# A minibinder at a strand edge of Geodia barretti luciferase

The target is a luciferase from Geodia barretti, or possibly one domain of it. Its site consists of β-strands flanked by helices and loops, offering a 63-residue minibinder both backbone to pair with and nonpolar side chains to cover.

Target sequence: MKLYREAAVAKGNDVDDAYVRMPIYVGDSMEEVRADTEESTMRAFRRTADTYIRTVEAEGANASAERRQRAEQLLNTTYDDLLADRVAYGSPEQVAERLISIRDGLGLTGFIMEPNLGGSVPAERVQKSIRLYAEEVGPALRE

Starting binder sequence: MITIKIREISEDELELDIDSDGSSSSSILKILEKKEDEDGVYIVALPEGKDDNRYFLIHRFKK

This is the structural model for those sequences.
Amino acid sequence: MKLYREAAVAKGNDVDDAYVRMPIYVGDSMEEVRADTEESTMRAFRRTADTYIRTVEAEGANASAERRQRAEQLLNTTYDDLLADRVAYGSPEQVAERLISIRDGLGLTGFIMEPNLGGSVPAERVQKSIRLYAEEVGPALRE
Amino acid sequence: MITIKIREISEDELELDIDSDGSSSSSILKILEKKEDEDGVYIVALPEGKDDNRYFLIHRFKK
């Protein structure tokens, strides 16, 4: 998928390092994760989508059919669509499975976890998510 | 193409540079916690000027 490649290249202290920065959020259950993240994530997505849609509107009749179709797809994107395609949210097992696939597909040597896409997740929930990642997801990525 | 550069400036700070087509950004993050174990290196960092809820976790896998 092309969206993982947009963030796949990073230079750490070692020239062979390869990182992805992406929204990652770990909770005890998908129900908890949705409660913590849906409003914040959708607000961030809508803001970005609205910028693109306004650009297409400014192009008017010059906008290609492809660009108009993408704008309509962005208007109709749901939280569940983002879960499938753009973010790695879930229980530790769900997130680990997703990140292993991304790591192996891109040859990554690390992740940059962005747990508060949109900025509305309270600090205590963010801290819990980071702890769950380190305690549960990180060990699964060793393999 | 997006290029991400991570550089530890000191024991307390790192620089995160993101360069994508048509834009780039650079931010300094305060390192709040760093540990290394059998699962890799973990760095918890907070961008300067952001609310306390904007933490990032950087996880470098064990080589």
């Amino acid at each position: 998928m092309k969206l993982y490649r947009e963030a796949a290249v990073a230079k750490g202290n070692d020239v062979d390092d390869a990182y992805v920065r992406m929204p990652i959020y770990v909770g005890d259950s998908m129900e908890e994760v949705r409660a913590d993240t849906e409003e914040s994530t959708m607000r961030a997505f809508r803001r970005t989508a609205d910028t693109y849609i306004r650009t297409v509107e400014a192009e008017g009749a010059n906008a290609s059919a492809e660009r108009r179709q993408r704008a309509e797809q962005l208007l109709n994107t749901t939280y569940d669509d983002l879960l499938a395609d753009r973010v790695a949210y879930g229980s530790p097992e769900q997130v680990a499975e997703r990140l292993i696939s991304i790591r192996d597909g891109l040859g990554l040597t690390g992740f940059i976890m962005e747990p508060n896409l949109g900025g509305s997740v309270p600090a205590e929930r963010v801290q819990k998510s980071i702890r769950l990642y380190a305690e549960e997801v990180g060990p699964a990525l060793r393999e | 193409m997006i290029t991400i550069k991570i550089r530890e400036i000191s024991e307390d700070e790192l620089e995160l540079d993101i360069d994508s087509d048509g834009s780039s950004s650079s931010s300094i993050l305060k390192i709040l916690e760093k540990k290394e174990d059998e699962d890799g290196v973990y760095i918890v960092a907070l961008p300067e000027g952001k609310d306390d809820n904007r933490y990032f976790l950087i996880h470098r896998f064990k080589k």

At the start, the binder's C-terminal strand runs along a target strand, with binder Leu57, His59 and Phe61 pairing backbone to backbone with target Met113, Phe111 and Thr109. Binder Ile4 and Ile6 help cover target Ile112, while the binder loop at 53 to 55 meets the target around Asn116.

The structures are computed, and every gain or loss in binding is a prediction rather than a measurement. Each design applies script-chosen edits to the running best, initially the starting binder.

## The C-terminal strand and its neighbours

Arg7Asn + Val44Ser + Asn53Trp + Phe56Pro gives a far poorer predicted binder. Binder Asn53 hydrogen-bonds to target Asn116, Gly119 and Val121, whereas tryptophan only grazes that loop. Binder Phe56 covers target Arg21, Ile112 and Glu114, and proline keeps only Ile112. The other two edits remove marginal contacts, and binder Tyr55 lets go of target Val126 and Gln127. Proline generally suits a strand badly, but its share of the damage cannot be separated from the rest.

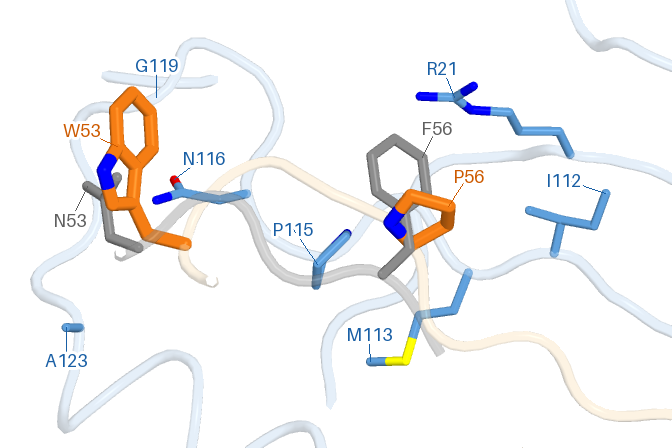
Asn53Trp and Phe56Pro, with old side chains in gray and new ones in orange, beside target residues in blue, including Arg21, Ile112, Asn116 and Gly119. In every panel, a dashed line is a polar contact in that particular model; the text follows the consensus of the predictions, so the two can differ.

With Glu8Asp + Ile18Glu + Asn53Ser + Ile58Tyr, the design is less likely to bind, by the model. Binder Ser53 holds target Asn116 and Ala123 but misses Gly119 and Val121. Binder Glu18 gains a salt bridge to target Arg21, Tyr58 stays on target Ile112, and Asp8 makes no lasting contact. Meanwhile binder Arg60 loses its salt bridges to target Asp14 and Asp17, and Tyr55 its hydrogen bond to target Gln127. These polar losses may outweigh the new charge pair.

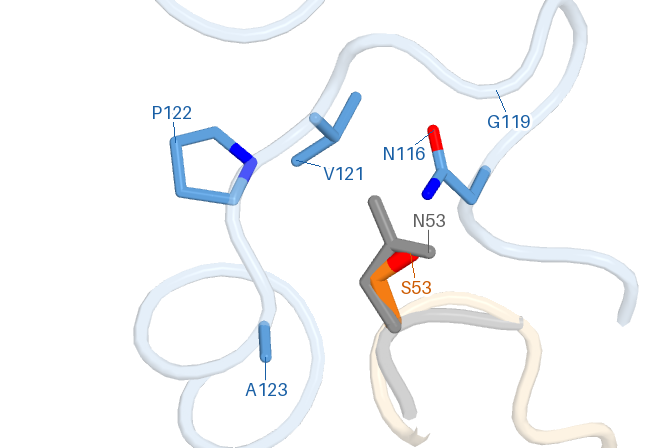
Asn53Ser beside target Asn116, Gly119, Val121, Pro122 and Ala123.

Arg7Met alone is predicted to be harmless, with no real gain, so the starting binder remains the running best. Either side chain only brushes target Asn13, suggesting that the positive charge here contributes little.

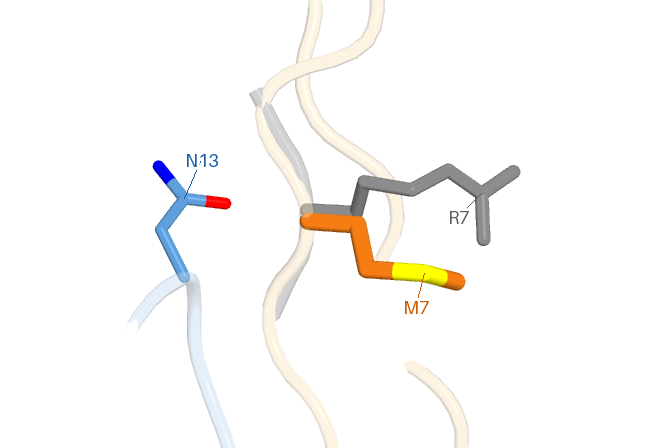
Arg7Met near target Asn13.

Tyr42Arg + Asn53Pro + Arg54Tyr + Leu57His is predicted to be very harmful. The binder can no longer be placed reliably, so only the old contacts offer clues. Binder Leu57 sits among target Met113, Ile130 and Tyr133, with binder Tyr42 alongside on target Tyr133 and Ala134. Histidine and arginine plausibly bring too much polarity to this hydrophobic patch. The loop edits also replace the hydrogen-bonding Asn53 and the Arg54 that leans on target Gly119.

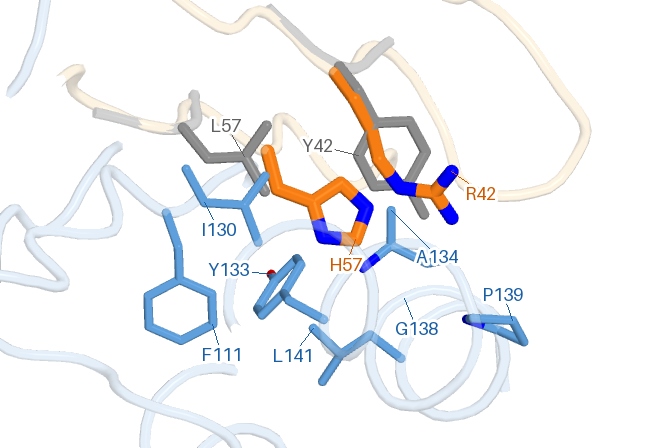
Leu57His and Tyr42Arg, with the variant laid onto the earlier pose, near target Phe111, Ile130, Tyr133 and Ala134.

## The two ends of the binder

Thr3Ile makes a better predicted binder and becomes the running best. The threonine scarcely reaches target Val9, but the pose shifts and the isoleucine rests against target Ala18. Binder Met1 now settles onto target Val20, Met22 and Ile102. In exchange, binder Ile4 leaves target Ala10, Tyr55 loses its hydrogen bond to target Gln127, and Arg60 its salt bridge to target Asp14. Isoleucine keeps threonine's β-branching without the hydroxyl, and probably helps the N-terminus lie against nonpolar surface.

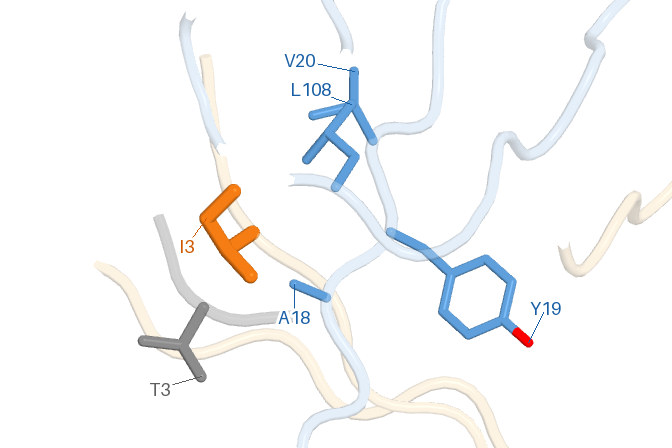
Thr3Ile, with the old binder laid onto the new pose, beside target Ala18, Tyr19, Val20 and Leu108.

Phe56Trp + His59Trp + Arg60His + Phe61Thr leaves the design far less likely to bind, by the model, and without a dependable pose. In the running best, binder His59 hydrogen-bonds to target Tyr133, and Phe61 fills a pocket lined by target Arg103, Leu108, Phe111 and Leu141. Tryptophan may crowd the first position while threonine underfills the second. The contacts of binder Phe56 around target Ile112 and of Arg60 with target Tyr19 are also at stake, so no single edit takes the blame.

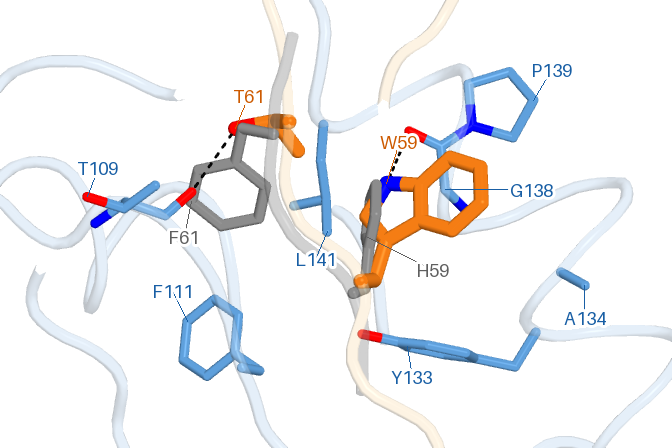
His59Trp and Phe61Thr with target Thr109, Phe111, Tyr133 and Leu141.

Ile3Ser + Glu36Ile + Val41Asp + Leu57Val yields a much poorer predicted binder. The pose shifts, binder Ser3 gives up target Ala18, and Met1 leaves its hydrophobic patch, consistent with a preference for a nonpolar residue at position 3. Binder Val57 keeps the backbone pairing but falls short of target Tyr133. Binder positions 36 and 41 have no steady target contact before or after, though they could affect the fold. New contacts, including a salt bridge from binder Glu38 to target Arg142, do not compensate.

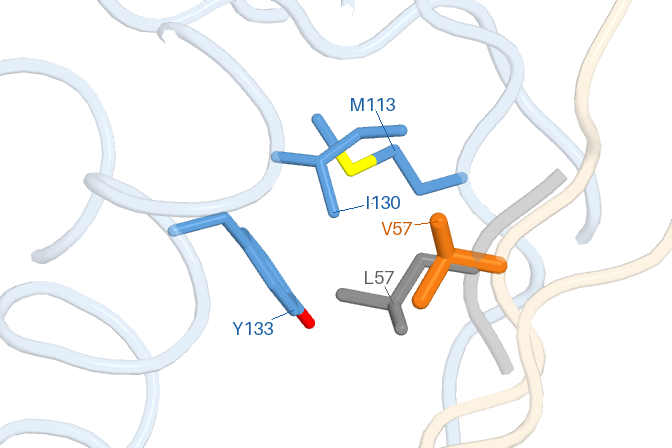
Leu57Val beside target Met113, Ile130 and Tyr133.

## The loop facing target Asn116

By the model, Glu33Asp + Asn53Lys is more likely to bind, and both edits join the running best. Binder position 33 stays clear of the target. Lys53 gives up the asparagine's hydrogen bonds and only skims target Asn116 and Gly119, while its neighbours rearrange. Binder Arg54 leaves target Gly119 for a salt bridge with Glu114, and Tyr55 trades target Val126 and Gln127 for Pro115. That rearrangement may explain the gain, although neither edit is tested alone. Losing the Asn53 hydrogen bonds therefore seems insufficient to explain the earlier setbacks.

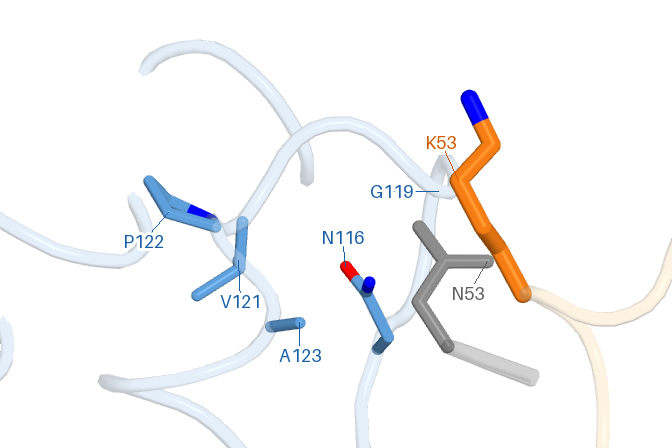
Asn53Lys against the target stretch containing Asn116, Gly119, Val121 and Ala123.

## The paired strands

Lys5Leu + Ile6Val + Leu57Arg + Arg60Phe is predicted to be strongly harmful, and no trustworthy complex emerges. Beforehand, binder Lys5 lightly touches target Asp17, and Ile6 and Arg60 both rest on target Tyr19. The likeliest culprit is Leu57Arg, which would put a charge against target Met113 and Ile130, where leucine provides a nonpolar fit. With the other edits present, this remains an inference.

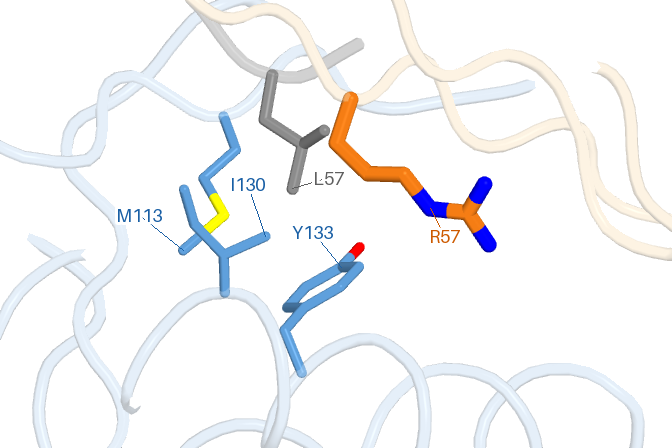
Leu57Arg with target Met113, Ile130 and Tyr133.

The pair Ile2Phe + Ile4Leu produces a far poorer predicted binder. In the running best, binder Ile4 pairs its backbone with target Tyr19 and lies against Tyr19, Arg21 and Ile112. In the shifted pose, leucine retains only Arg21, and binder Phe2 finds no stable partner. Binder Ile3, Ile6 and Leu16 also lose their packing on target Ala18, Tyr19 and Ile112, respectively, while binder Arg54 approaches the like charge of target Arg21. A new salt bridge from binder Asp52 to target Arg47 does not rescue the design. Both edits preserve hydrophobicity, so shape, perhaps β-branching, appears to matter here.

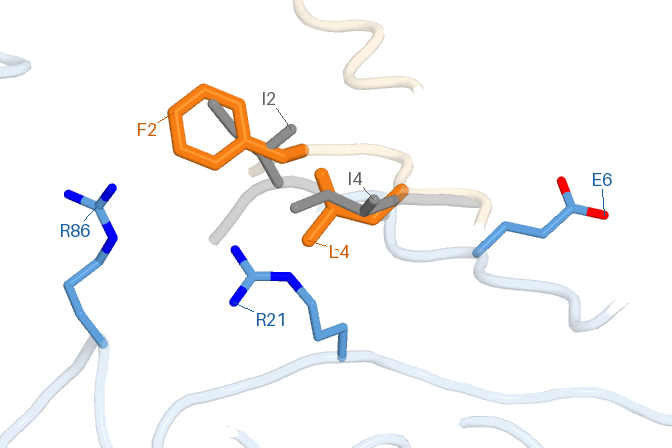
Ile4Leu and Ile2Phe, with the old binder laid onto the new pose, near target Glu6, Arg21 and Arg86.

Met1Tyr + Ile6Tyr + Leu16Tyr + His59Trp is much less likely to bind, by the model, and its placement is uncertain. Each edit puts a larger aromatic group at an existing contact: binder Met1 on target Val20, Met22, Ile102 and Leu106, Ile6 and Leu16 on target Ile112, and His59 on target Tyr133 and Leu141. Overcrowding is a reasonable guess. His59Trp has now appeared in two poor designs, though never alone.

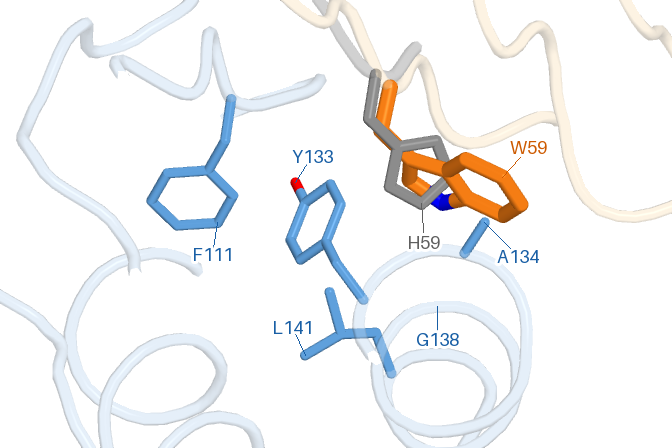
His59Trp among target Phe111, Tyr133, Ala134, Gly138 and Leu141.

Lys5Arg + Ile6Val + Phe56Leu + Lys62Pro is predicted to be helpful, and all four edits are carried forward. Binder Arg5 settles against target Asp17 and Pro62 against target Arg142, where the lysines make only glancing contact. Binder Val6 keeps the backbone hydrogen bond to target Asp17 and still covers Tyr19 and Ile112. Binder Leu56 retains the phenylalanine's partners, so a ring seems unnecessary there, and Leu57 exchanges target Ile130 for Tyr133. Firmer contact near both ends may account for the gain. Valine's presence here also argues against Ile6Val being the main problem when it accompanies Leu57Arg.

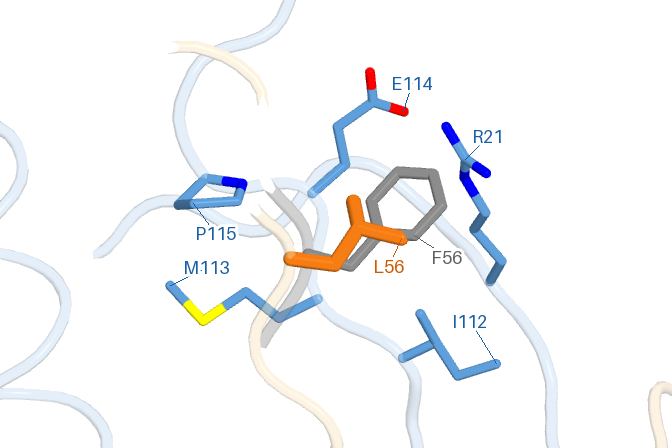
Phe56Leu beside target Arg21, Ile112, Met113, Glu114 and Pro115.

## The rim of the interface and beyond

Val44Leu leaves the design about as likely to bind, by the model, and is not kept. Neither side chain holds a lasting contact with the target. Binder Tyr55 regains target Val126, without evident benefit.

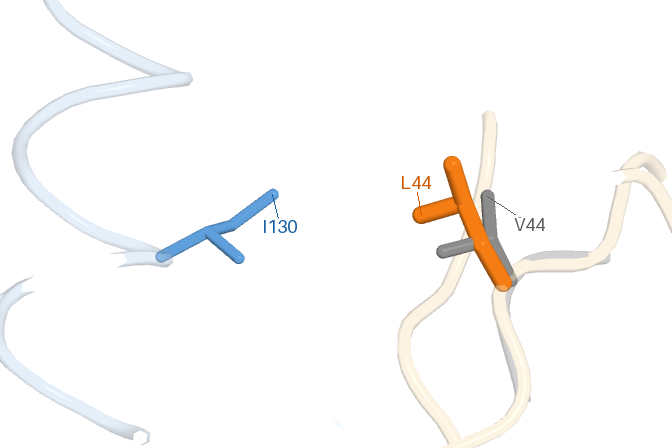
Val44Leu near target Ile130.

Leu14Val + Lys53Glu makes neither a better nor a poorer predicted binder, and the running best stands. Binder position 14 does not engage the target. Binder Glu53 forms a backbone hydrogen bond to target Asn116 and touches Ala123, while Arg54 regains target Gly119 and Leu57 target Ile130. Against that, binder Val6 loses target Ile112 and Tyr55 loses target Pro115. Since the charge can be reversed, the earlier gain with Lys53 probably does not depend on its being positive.

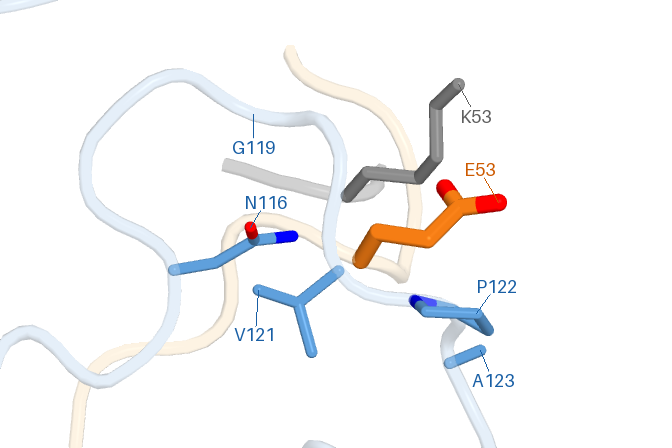
Lys53Glu beside target Asn116, Gly119, Val121 and Ala123.

Ser25Val is predicted to be harmless but brings no advantage, so it is dropped. This binder position lies away from the target, and the interface contacts are unchanged.

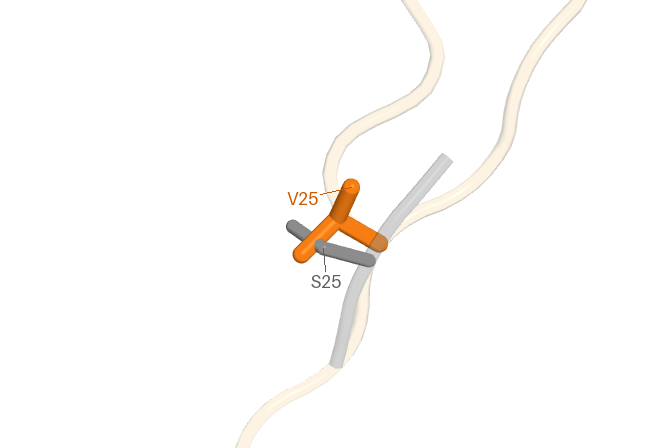
Ser25Val, with no target residue close enough to be drawn.

With Leu14Val + Tyr42Phe, the design is about as good a predicted binder as the running best, which stays in place. Binder Phe42 covers target Tyr133 and Ala134 just as tyrosine does, suggesting that the hydroxyl is dispensable, and Val14 again stays off the target. Binder Lys53 picks up target Asn116 and Ala123, and Arg54 swaps its salt bridge with target Glu114 for contact with Gly119. Binder Val6 and Tyr55 again lose target Ile112 and Pro115. The loop appears to have more than one workable arrangement.

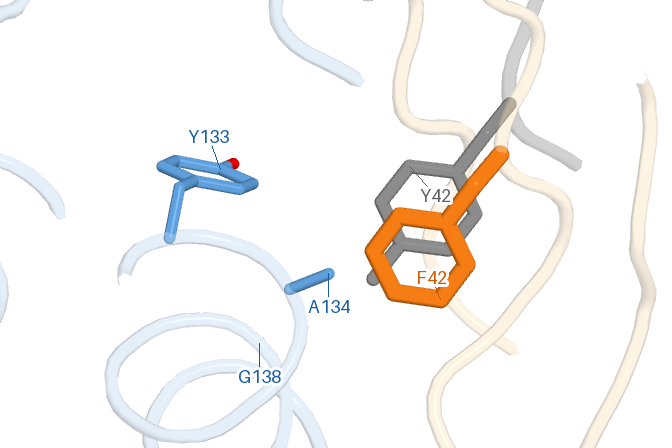
Tyr42Phe against target Tyr133, Ala134 and Gly138.

## The whole interface

The overall best design carries Thr3Ile + Lys5Arg + Ile6Val + Glu33Asp + Asn53Lys + Phe56Leu + Lys62Pro. It is a far better predicted binder than the start, and its interface is modelled with confidence.

Final binder sequence: MIIIRVREISEDELELDIDSDGSSSSSILKILDKKEDEDGVYIVALPEGKDDKRYLLIHRFPK

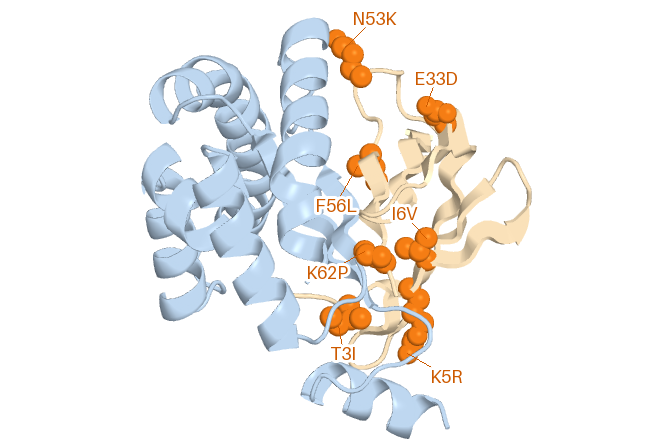
The whole final complex, with the target in pale blue, the binder in pale orange and side chains that differ from the start as orange spheres.

The predictions favor a binder that pairs backbone with the target in two places and covers the adjoining nonpolar surface. Near the C-terminus, that means leucine at binder position 57 against target Met113, histidine at 59 bonded to target Tyr133, and phenylalanine at 61 in the pocket by target Phe111 and Leu141. Every design that replaces one of these fares far worse, though always with other edits present.

At the N-terminus, they favor methionine at 1 on the patch around target Val20, isoleucine at 3 on target Ala18, and β-branched residues at 4 and 6 over target Tyr19 and Ile112. Isoleucine at 3 is the only gain traced to a single edit. Leucine or phenylalanine serves at binder position 56, tyrosine or phenylalanine at 42, and either charge at 53.

The predictions argue against polar or charged replacements at 57, proline at 56, a small residue at 61, and larger aromatics at the already occupied positions 1, 6, 16 and 59. In these models, a new peripheral salt bridge does not make up for lost hydrophobic fit along the paired strands.